# Edits to a minibinder against a B30.2/SPRY domain

A lone tryptophan marks this site on a tetrapod B30.2/SPRY domain-containing protein, where it sits on a strand amid loops of mixed chemistry. The binder is an 89-residue minibinder. However plausible they seem, all the structures and binding effects here are computed, not measured.

Target: MLLTDSVTLSPVNVTLDPATAQSNLILSEDRKSVRHGDKRQELADNPGRFEPYVIVLGAEEFTGGRHYWEVEVGKKPEWTLGVCRESVRRKGSISVTSENGYFVVCLRDGEKYWARTSPLTPLPVRVRPSRVGIFLDYEAGEISFYNVTDRSHLFTFTDTFSEMLRPYFSPCLNEGGKNADPLIICPVPEKA

Starting binder: MKKYKVIKIKSQEYEDRIVAEFFLKDEEGNEYALLSSAPKTIEGLYQMIKELVDEFGEVTFESDKTLKQLGVEAFKEYGAKKFTLEKLQ

Predicted structure:
Amino acid sequence: MLLTDSVTLSPVNVTLDPATAQSNLILSEDRKSVRHGDKRQELADNPGRFEPYVIVLGAEEFTGGRHYWEVEVGKKPEWTLGVCRESVRRKGSISVTSENGYFVVCLRDGEKYWARTSPLTPLPVRVRPSRVGIFLDYEAGEISFYNVTDRSHLFTFTDTFSEMLRPYFSPCLNEGGKNADPLIICPVPEKA
Amino acid sequence: MKKYKVIKIKSQEYEDRIVAEFFLKDEEGNEYALLSSAPKTIEGLYQMIKELVDEFGEVTFESDKTLKQLGVEAFKEYGAKKFTLEKLQ
Repeated sequence: MLLTDSVTLSPVNVTLDPATAQSNLILSEDRKSVRHGDKRQELADNPGRFEPYVIVLGAEEFTGGRHYWEVEVGKKPEWTLGVCRESVRRKGSISVTSENGYFVVCLRDGEKYWARTSPLTPLPVRVRPSRVGIFLDYEAGEISFYNVTDRSHLFTFTDTFSEMLRPYFSPCLNEGGKNADPLIICPVPEKA
Repeated sequence: MKKYKVIKIKSQEYEDRIVAEFFLKDEEGNEYALLSSAPKTIEGLYQMIKELVDEFGEVTFESDKTLKQLGVEAFKEYGAKKFTLEKLQ
């Protein structure tokens, strides 16, 4: 499954699910972008909403198949992206790792890239990604990450999936404006 | 039992609570992270420390500077050193 093999990609039109969004997160009207705001919105504290962790899920619910989407990370110094199980914890302390159903890659401190295994796996990123590709092959039990900017492979999680999976987005805290830019889900070409 | 050291904390204070991501290193240099939140009280601080200990067992803090990253003035007086000595060793 190489990024340059467009025949094997299965693009999916991912949108954000506001019912899962932590109450400081600001989603665009088209549900394609998310950023962290300074003001907490007065939203229902339903069981599916992350709180207080600045996380939102995609509306898409995967129980099979092959799916690909891209996320613009721009120059953000911190972000976390990937896929998680529907059953993941939304409140209380969270260890965001593949052991606990989070299959995600992150950037911290502008320069440290990790796959969130337990322990964390450092990723040797040569070219700073401005856009990250995420590929799910549900039956193969694989979730792969690509640096779209230089067409390199970042990491592949391997597991056996048996429950619903959802896209995962964290813009992280905006840190007084230093990390205020949104995460943006890239549009799907009309002829995939 | 593995020993873990908190090497960095990224935190944000809200009106009613603090949110933190703790970064830890074991004796072999492997790294770990935990997201936590608690009320902005001394009891909330204890809750965060208890969550670290429940997850990792033996946890210490690399320095007083690491605890300053939680941004809670009560930490300075009540003391990460006291937590480290009483709760984690």

Each variant is made from, and compared with, the best design so far, called the incumbent. Edits are always in the binder, and the residues they touch are the target's.

Variant 1. Q: Phe23, on strand 2, packs on target Arg108. Is Phe23Tyr something I'd regret ordering? A: Not really; predicted binding is about the same, and the incumbent stays. Tyrosine hydrogen-bonds to Arg108, apparently an even trade for the packing.

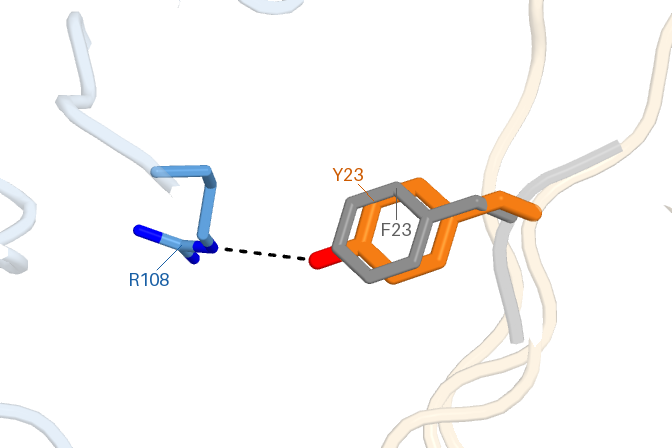
Phe23Tyr beside target Arg108, with the old side chain gray, the new one orange and the target blue. Here and below, any dashes link polar atoms that lie close in one sampled model; a bond that most other predictions lack is treated as absent in the text.

Variant 2. Q: Glu31, on strand 3, packs on target Trp114 and pairs its backbone with Leu120. Would Glu31Tyr tighten or loosen the grip? A: Tighten it, by prediction, and this becomes the incumbent. Tyrosine keeps both contacts and also packs on Leu120. A ring probably suits these hydrophobic neighbours better than a carboxylate does.

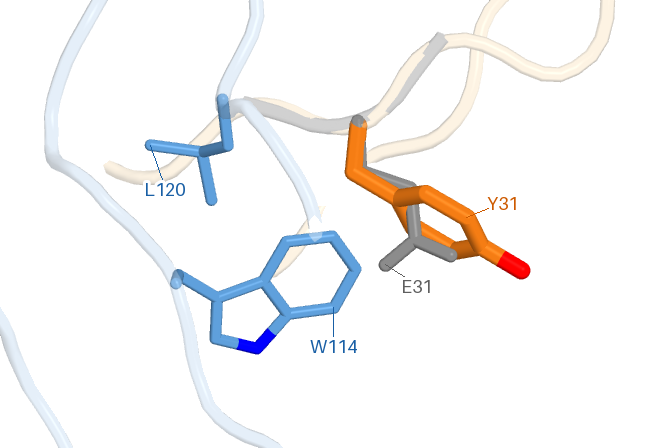
Glu31Tyr with target Trp114 and Leu120.

Variant 3. Q: Leu35, on strand 3, packs on target Tyr53 and Ile94 and makes backbone hydrogen bonds to both. Does Leu35Val improve recognition of the target? A: No, predicted recognition worsens sharply. Valine still packs on Tyr53 but loses Ile94, and its backbone bonds to Ser93 instead. Binder Ser36 and Glu51 also gain bonds to Ser93, while Arg17 leaves target Pro52. The shorter side chain may let the strand slip out of place.

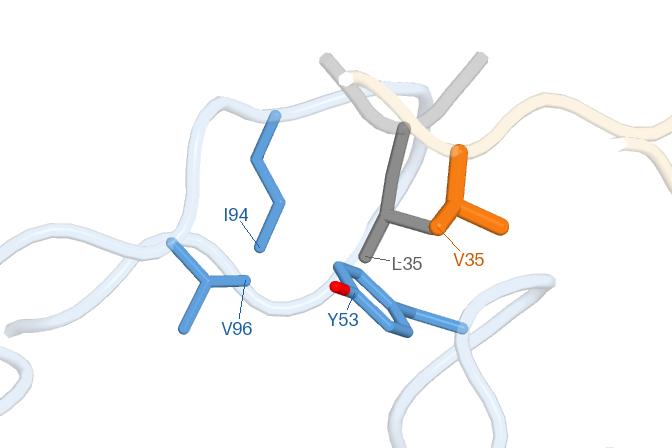
Leu35Val with target Tyr53, Ile94 and Val96.

Variant 4. Q: Tyr31 packs on target Trp114 and Leu120. Does Tyr31Leu favour binding or disfavour it? A: The prediction disfavours it. Leucine keeps the same partners and backbone bond, so the contacts leave the loss unexplained. Perhaps a flat ring covers this patch better than a branched chain.

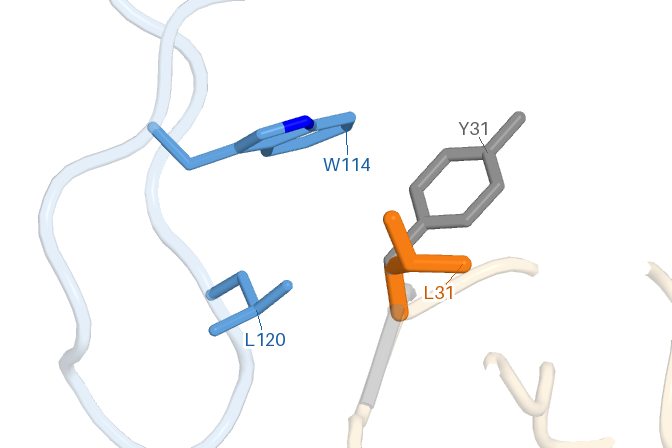
Tyr31Leu with target Trp114 and Leu120.

Variant 5. Q: Ser11, on strand 1, only grazes target Leu173. How does Ser11Ile affect affinity? A: Computed affinity decreases. Isoleucine finds no lasting partner on the target, and so small a change in contact offers no clear reason.

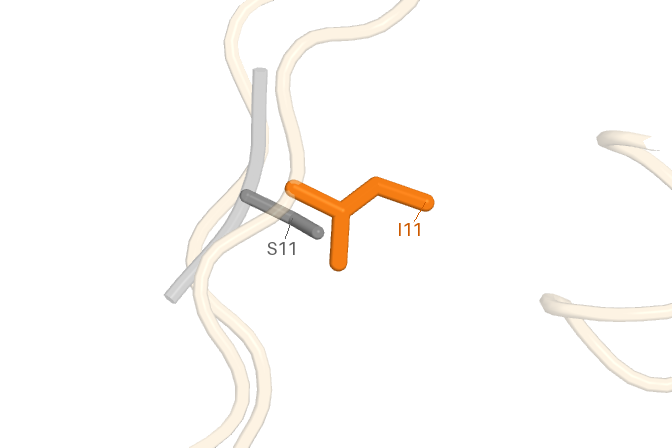
Ser11Ile, with no target residue near enough to draw.

Variant 6. Q: Ser36, on strand 3, just brushes target Tyr53. Would I regret ordering Ser36Tyr? A: Probably; predicted binding is far worse. The ring packs on target Ser93, which binder Glu51 no longer does. Binder Tyr14 trades its hydrogen bond to target His36 for packing on Pro52. The added bulk seems to shift how the binder sits.

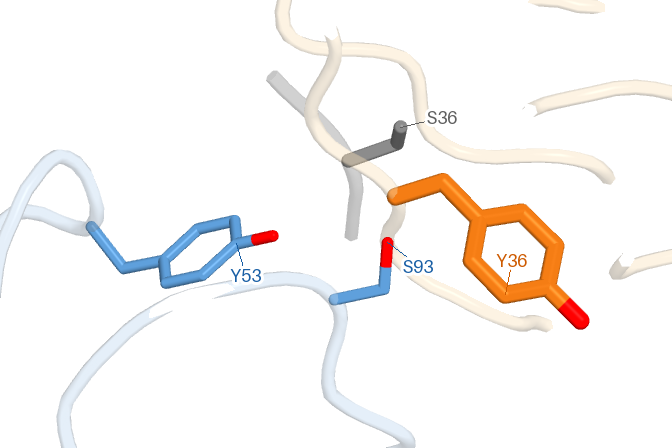
Ser36Tyr with target Tyr53 and Ser93.

Variant 7. Q: Glu21, on strand 2, forms salt bridges with target Arg108 and Arg116. Would Glu21Met tighten or loosen the hold? A: Loosen it greatly, the prediction says. The binder can no longer be placed with confidence, so no new contacts can be described. Neutral methionine cannot balance the arginines' charge, which suggests the acid is an anchor.

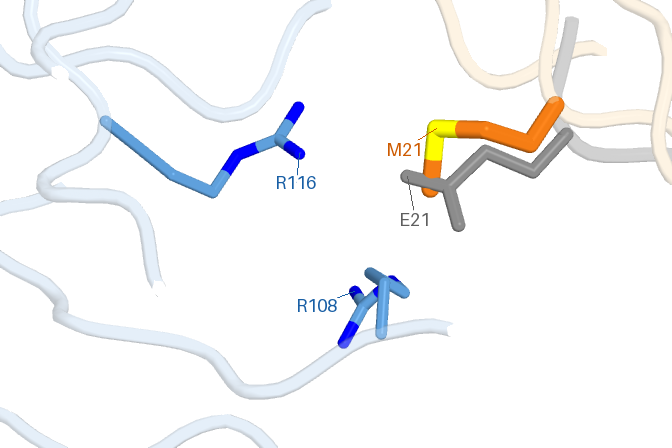
Glu21Met with target Arg108 and Arg116.

Variant 8. Q: Arg17, on strand 2, packs on target Pro52; Ala33, on strand 3, grazes Ser95 and Arg116; and Ser36 brushes Tyr53. Does Arg17Lys/Ala33Gly/Ser36His improve recognition? A: No, modelled recognition worsens. Lysine has no stable contact, glycine only skims the surface, and histidine hydrogen-bonds to target Ser93. Binder Glu15 gains a salt bridge to target Arg40, but binder Tyr14 and Glu51 lose the same contacts as with Ser36Tyr. That echo hints at crowding at position 36, though no edit can be singled out.

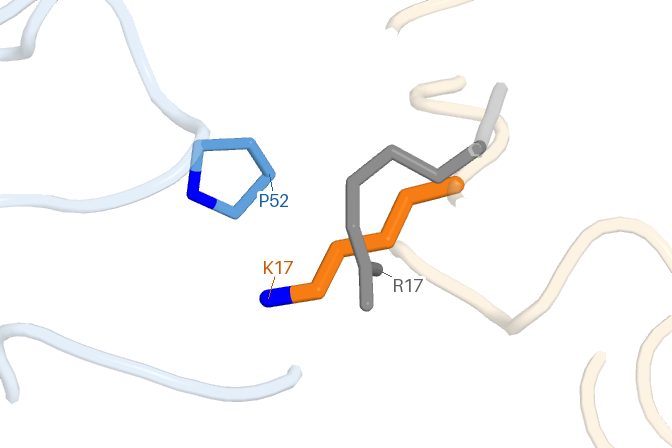
Arg17Lys with target Pro52.

Variant 9. Q: Lys10, on strand 1, bridges to target Glu78 and Asp109, while Ser11 grazes Leu173 and Ala33 grazes Ser95 and Arg116. Does Lys10Arg/Ser11Asp/Ala33Leu favour binding? A: It strongly disfavours predicted binding. Arginine keeps both bridges and adds target Glu175, aspartate holds nothing steadily, and leucine packs on Arg116. Binder Tyr14 swaps target His36 for Gln22 and Arg40, and binder Arg17 leaves Pro52. The rearrangement may outweigh the extra bridge, but the edits cannot be separated here.

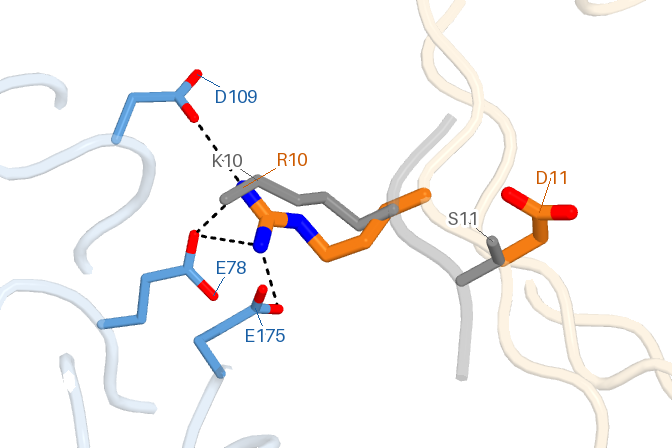
Lys10Arg and Ser11Asp with target Glu78, Asp109 and Glu175.

Variant 10. Q: Asn30, on strand 3, packs on target Pro119. What does Asn30Asp do to affinity? A: It has no discernible effect on predicted affinity and is not kept. Aspartate packs on the same proline, probably because its shape is so similar.

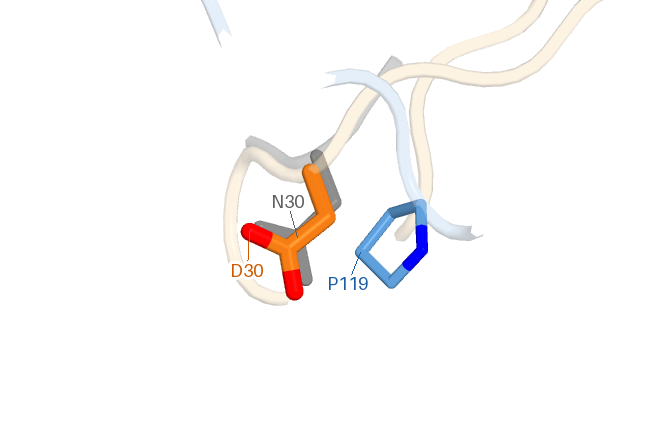
Asn30Asp with target Pro119.

Variant 11. Q: Gln12, on strand 1, packs on target Leu173, Tyr31 on Trp114 and Leu120, and the binder's helical Glu51 on Ser93. Is Gln12Glu/Tyr31Glu/Glu51Gln an order I'd regret? A: Probably; predicted binding gets worse. Positions 12 and 51 keep their partners, but Glu31 loses the packing on Leu120. Undoing the gain from variant 2 is a likely cause, though the other edits may contribute.

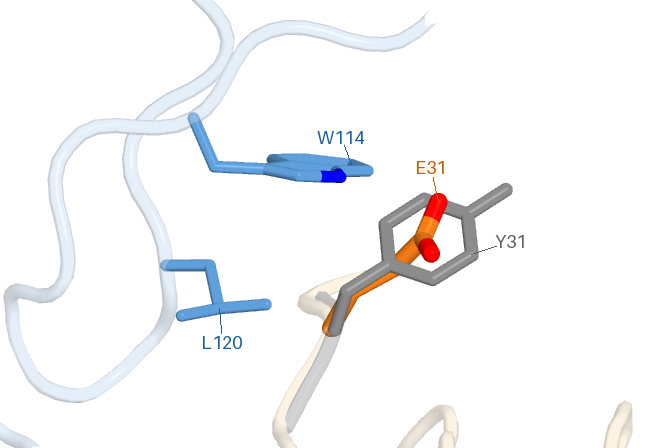
Tyr31Glu with target Trp114 and Leu120.

Variant 12. Q: Ala33 lies lightly against target Ser95 and Arg116. Would Ala33Leu alone tighten or loosen the grip? A: It is expected to loosen it. Leucine packs on Arg116 and Leu120, but binder Glu21 loses its bridge to Arg116, Phe23 comes off target Arg108, and Arg17 comes off Pro52. Despite new contacts from binder Lys10 and Ser36, the larger side chain seems to displace more useful ones.

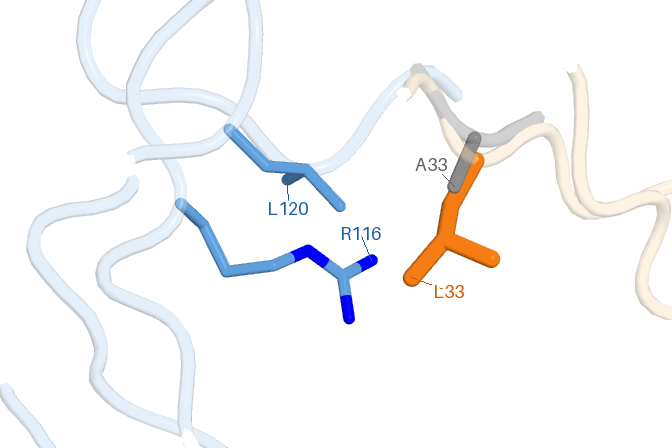
Ala33Leu with target Arg116 and Leu120.

Variant 13. Q: Asn30 rests on target Pro119. Does Asn30Arg improve recognition? A: No; predicted recognition is essentially unaffected, and the incumbent stands. Arginine also packs on Pro119. With either charge tolerated, this position appears undemanding.

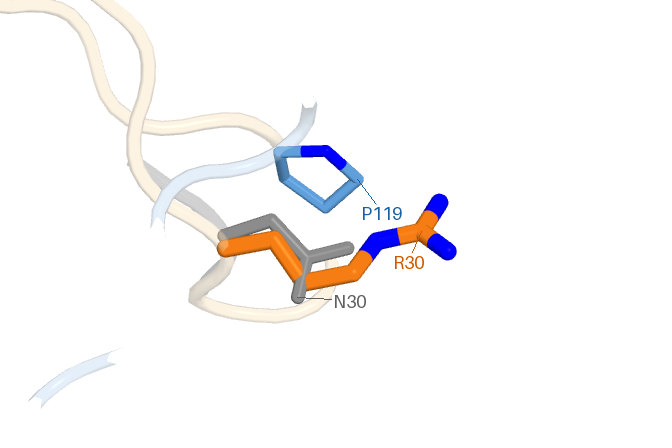
Asn30Arg with target Pro119.

Variant 14. Q: The binder's Glu51, on helix 1, packs on target Ser93. Does Glu51Asp favour binding or disfavour it? A: It favours predicted binding and joins Tyr31 in the new incumbent. Aspartate still packs on Ser93, while binder Arg17 loses its packing on target Pro52. The shorter acid may fit more comfortably, but the contacts do not account for the gain.

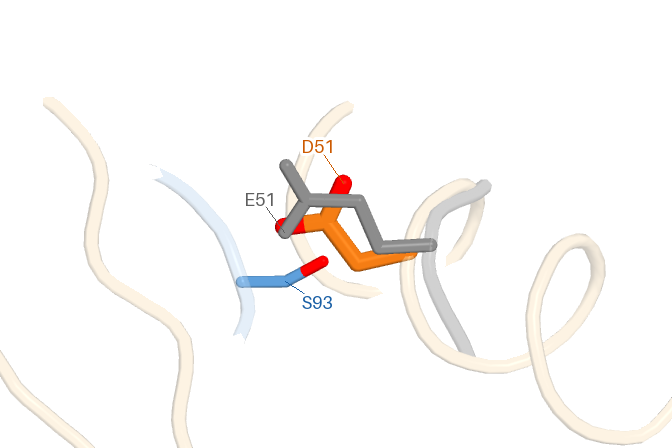
Glu51Asp with target Ser93.

Variant 15. Q: Tyr32, on strand 3, packs on target Pro119. How does Tyr32His affect affinity? A: Computed affinity hardly moves, so tyrosine stays. Histidine packs there too, suggesting that either ring gives the proline an adequate face.

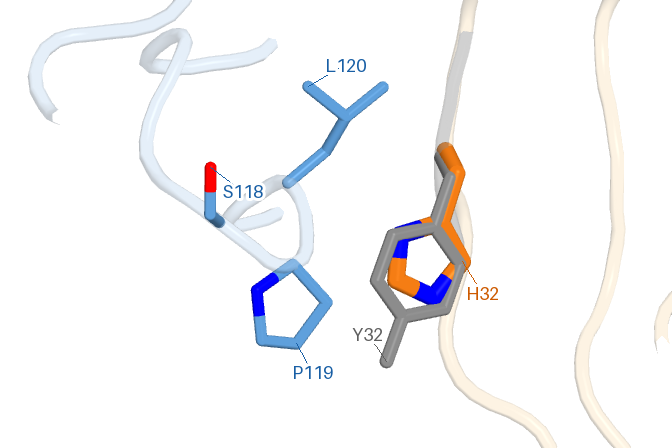
Tyr32His with target Ser118, Pro119 and Leu120.

Variant 16. Q: Tyr14, in a loop, hydrogen-bonds to target His36; on strand 3, Leu34 packs on Ile94 and Ser95, and Leu35 on Tyr53 and Ile94. Would I regret ordering Tyr14Ile/Leu34Tyr/Leu35Phe? A: Probably; modelled binding gets worse. Isoleucine loses the hydrogen bond and merely skims target Asn24, His36 and Leu173. The new rings keep the old contacts, with Tyr34 adding target Ser93 and Phe35 adding Val96. Either the lost bond or the extra bulk could be responsible.

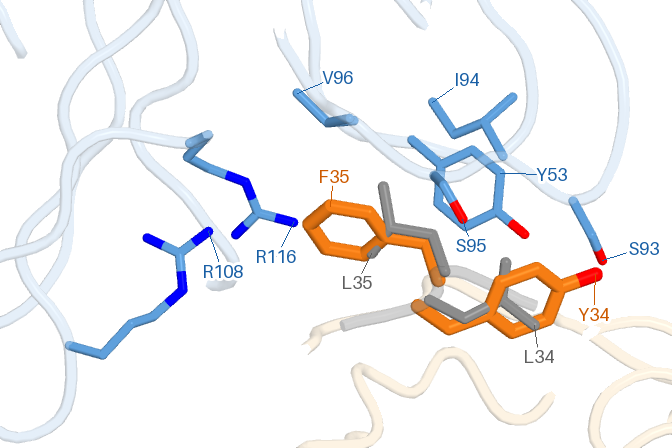
Leu35Phe and Leu34Tyr with target Tyr53, Ser93, Ile94, Ser95 and Val96.

Variant 17. Q: Gln12 packs on target Leu173, Arg17 now only brushes Pro52, and Phe23 packs on Arg108. Would Gln12His/Arg17Glu/Phe23Trp tighten or loosen the grip? A: Tighten it, by prediction, and all three edits are kept. Histidine stays on Leu173. Glutamate packs on Pro52 and bridges to target Arg40, despite sitting near the target's like-charged Glu51. Tryptophan spans Arg108, Trp114 and Leu120. Binder Tyr14 gains packing on Arg40 but loses its bond to His36, and binder Lys10 loses target Asp109. The new bridge and broader ring are plausible reasons, though neither is tested alone.

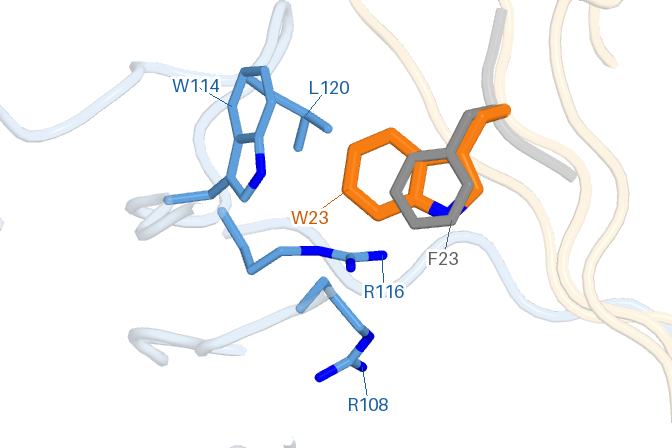
Phe23Trp with target Arg108, Trp114, Arg116 and Leu120.

The best design overall is variant 17, carrying Gln12His/Arg17Glu/Phe23Trp/Glu31Tyr/Glu51Asp. Its interface is modelled with confidence, and it is predicted to bind far better than the starting design.

Final binder: MKKYKVIKIKSHEYEDEIVAEFWLKDEEGNYYALLSSAPKTIEGLYQMIKDLVDEFGEVTFESDKTLKQLGVEAFKEYGAKKFTLEKLQ

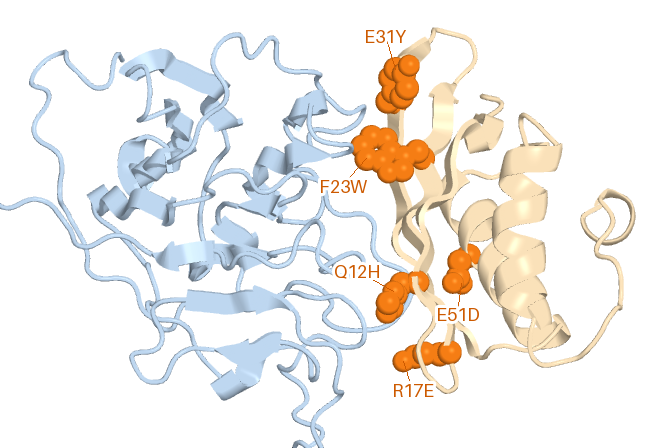
The final complex, with the target pale blue, the binder pale orange and the side chains that differ from the start as orange spheres.

What does this target want? The predictions favour an acid at binder position 21, facing target Arg108 and Arg116, and leucine at 35, against Tyr53 and Ile94. They favour an aromatic ring at 31, over Trp114 and Leu120, and aspartate over glutamate at 51, beside Ser93. Tryptophan at 23, glutamate at 17 and histidine at 12 are supported only as a set. The best design also keeps lysines at 8 and 10 opposite target Asp109, Glu78 and Glu175, though their worth is not tested separately.

Binder positions 30 and 32, on target Pro119, tolerate the edits tried. The predictions argue against removing the charge at 21, shortening 35 to valine, putting isoleucine at 11, or enlarging the small residues at 33 and 36, where new contacts come at the expense of existing ones.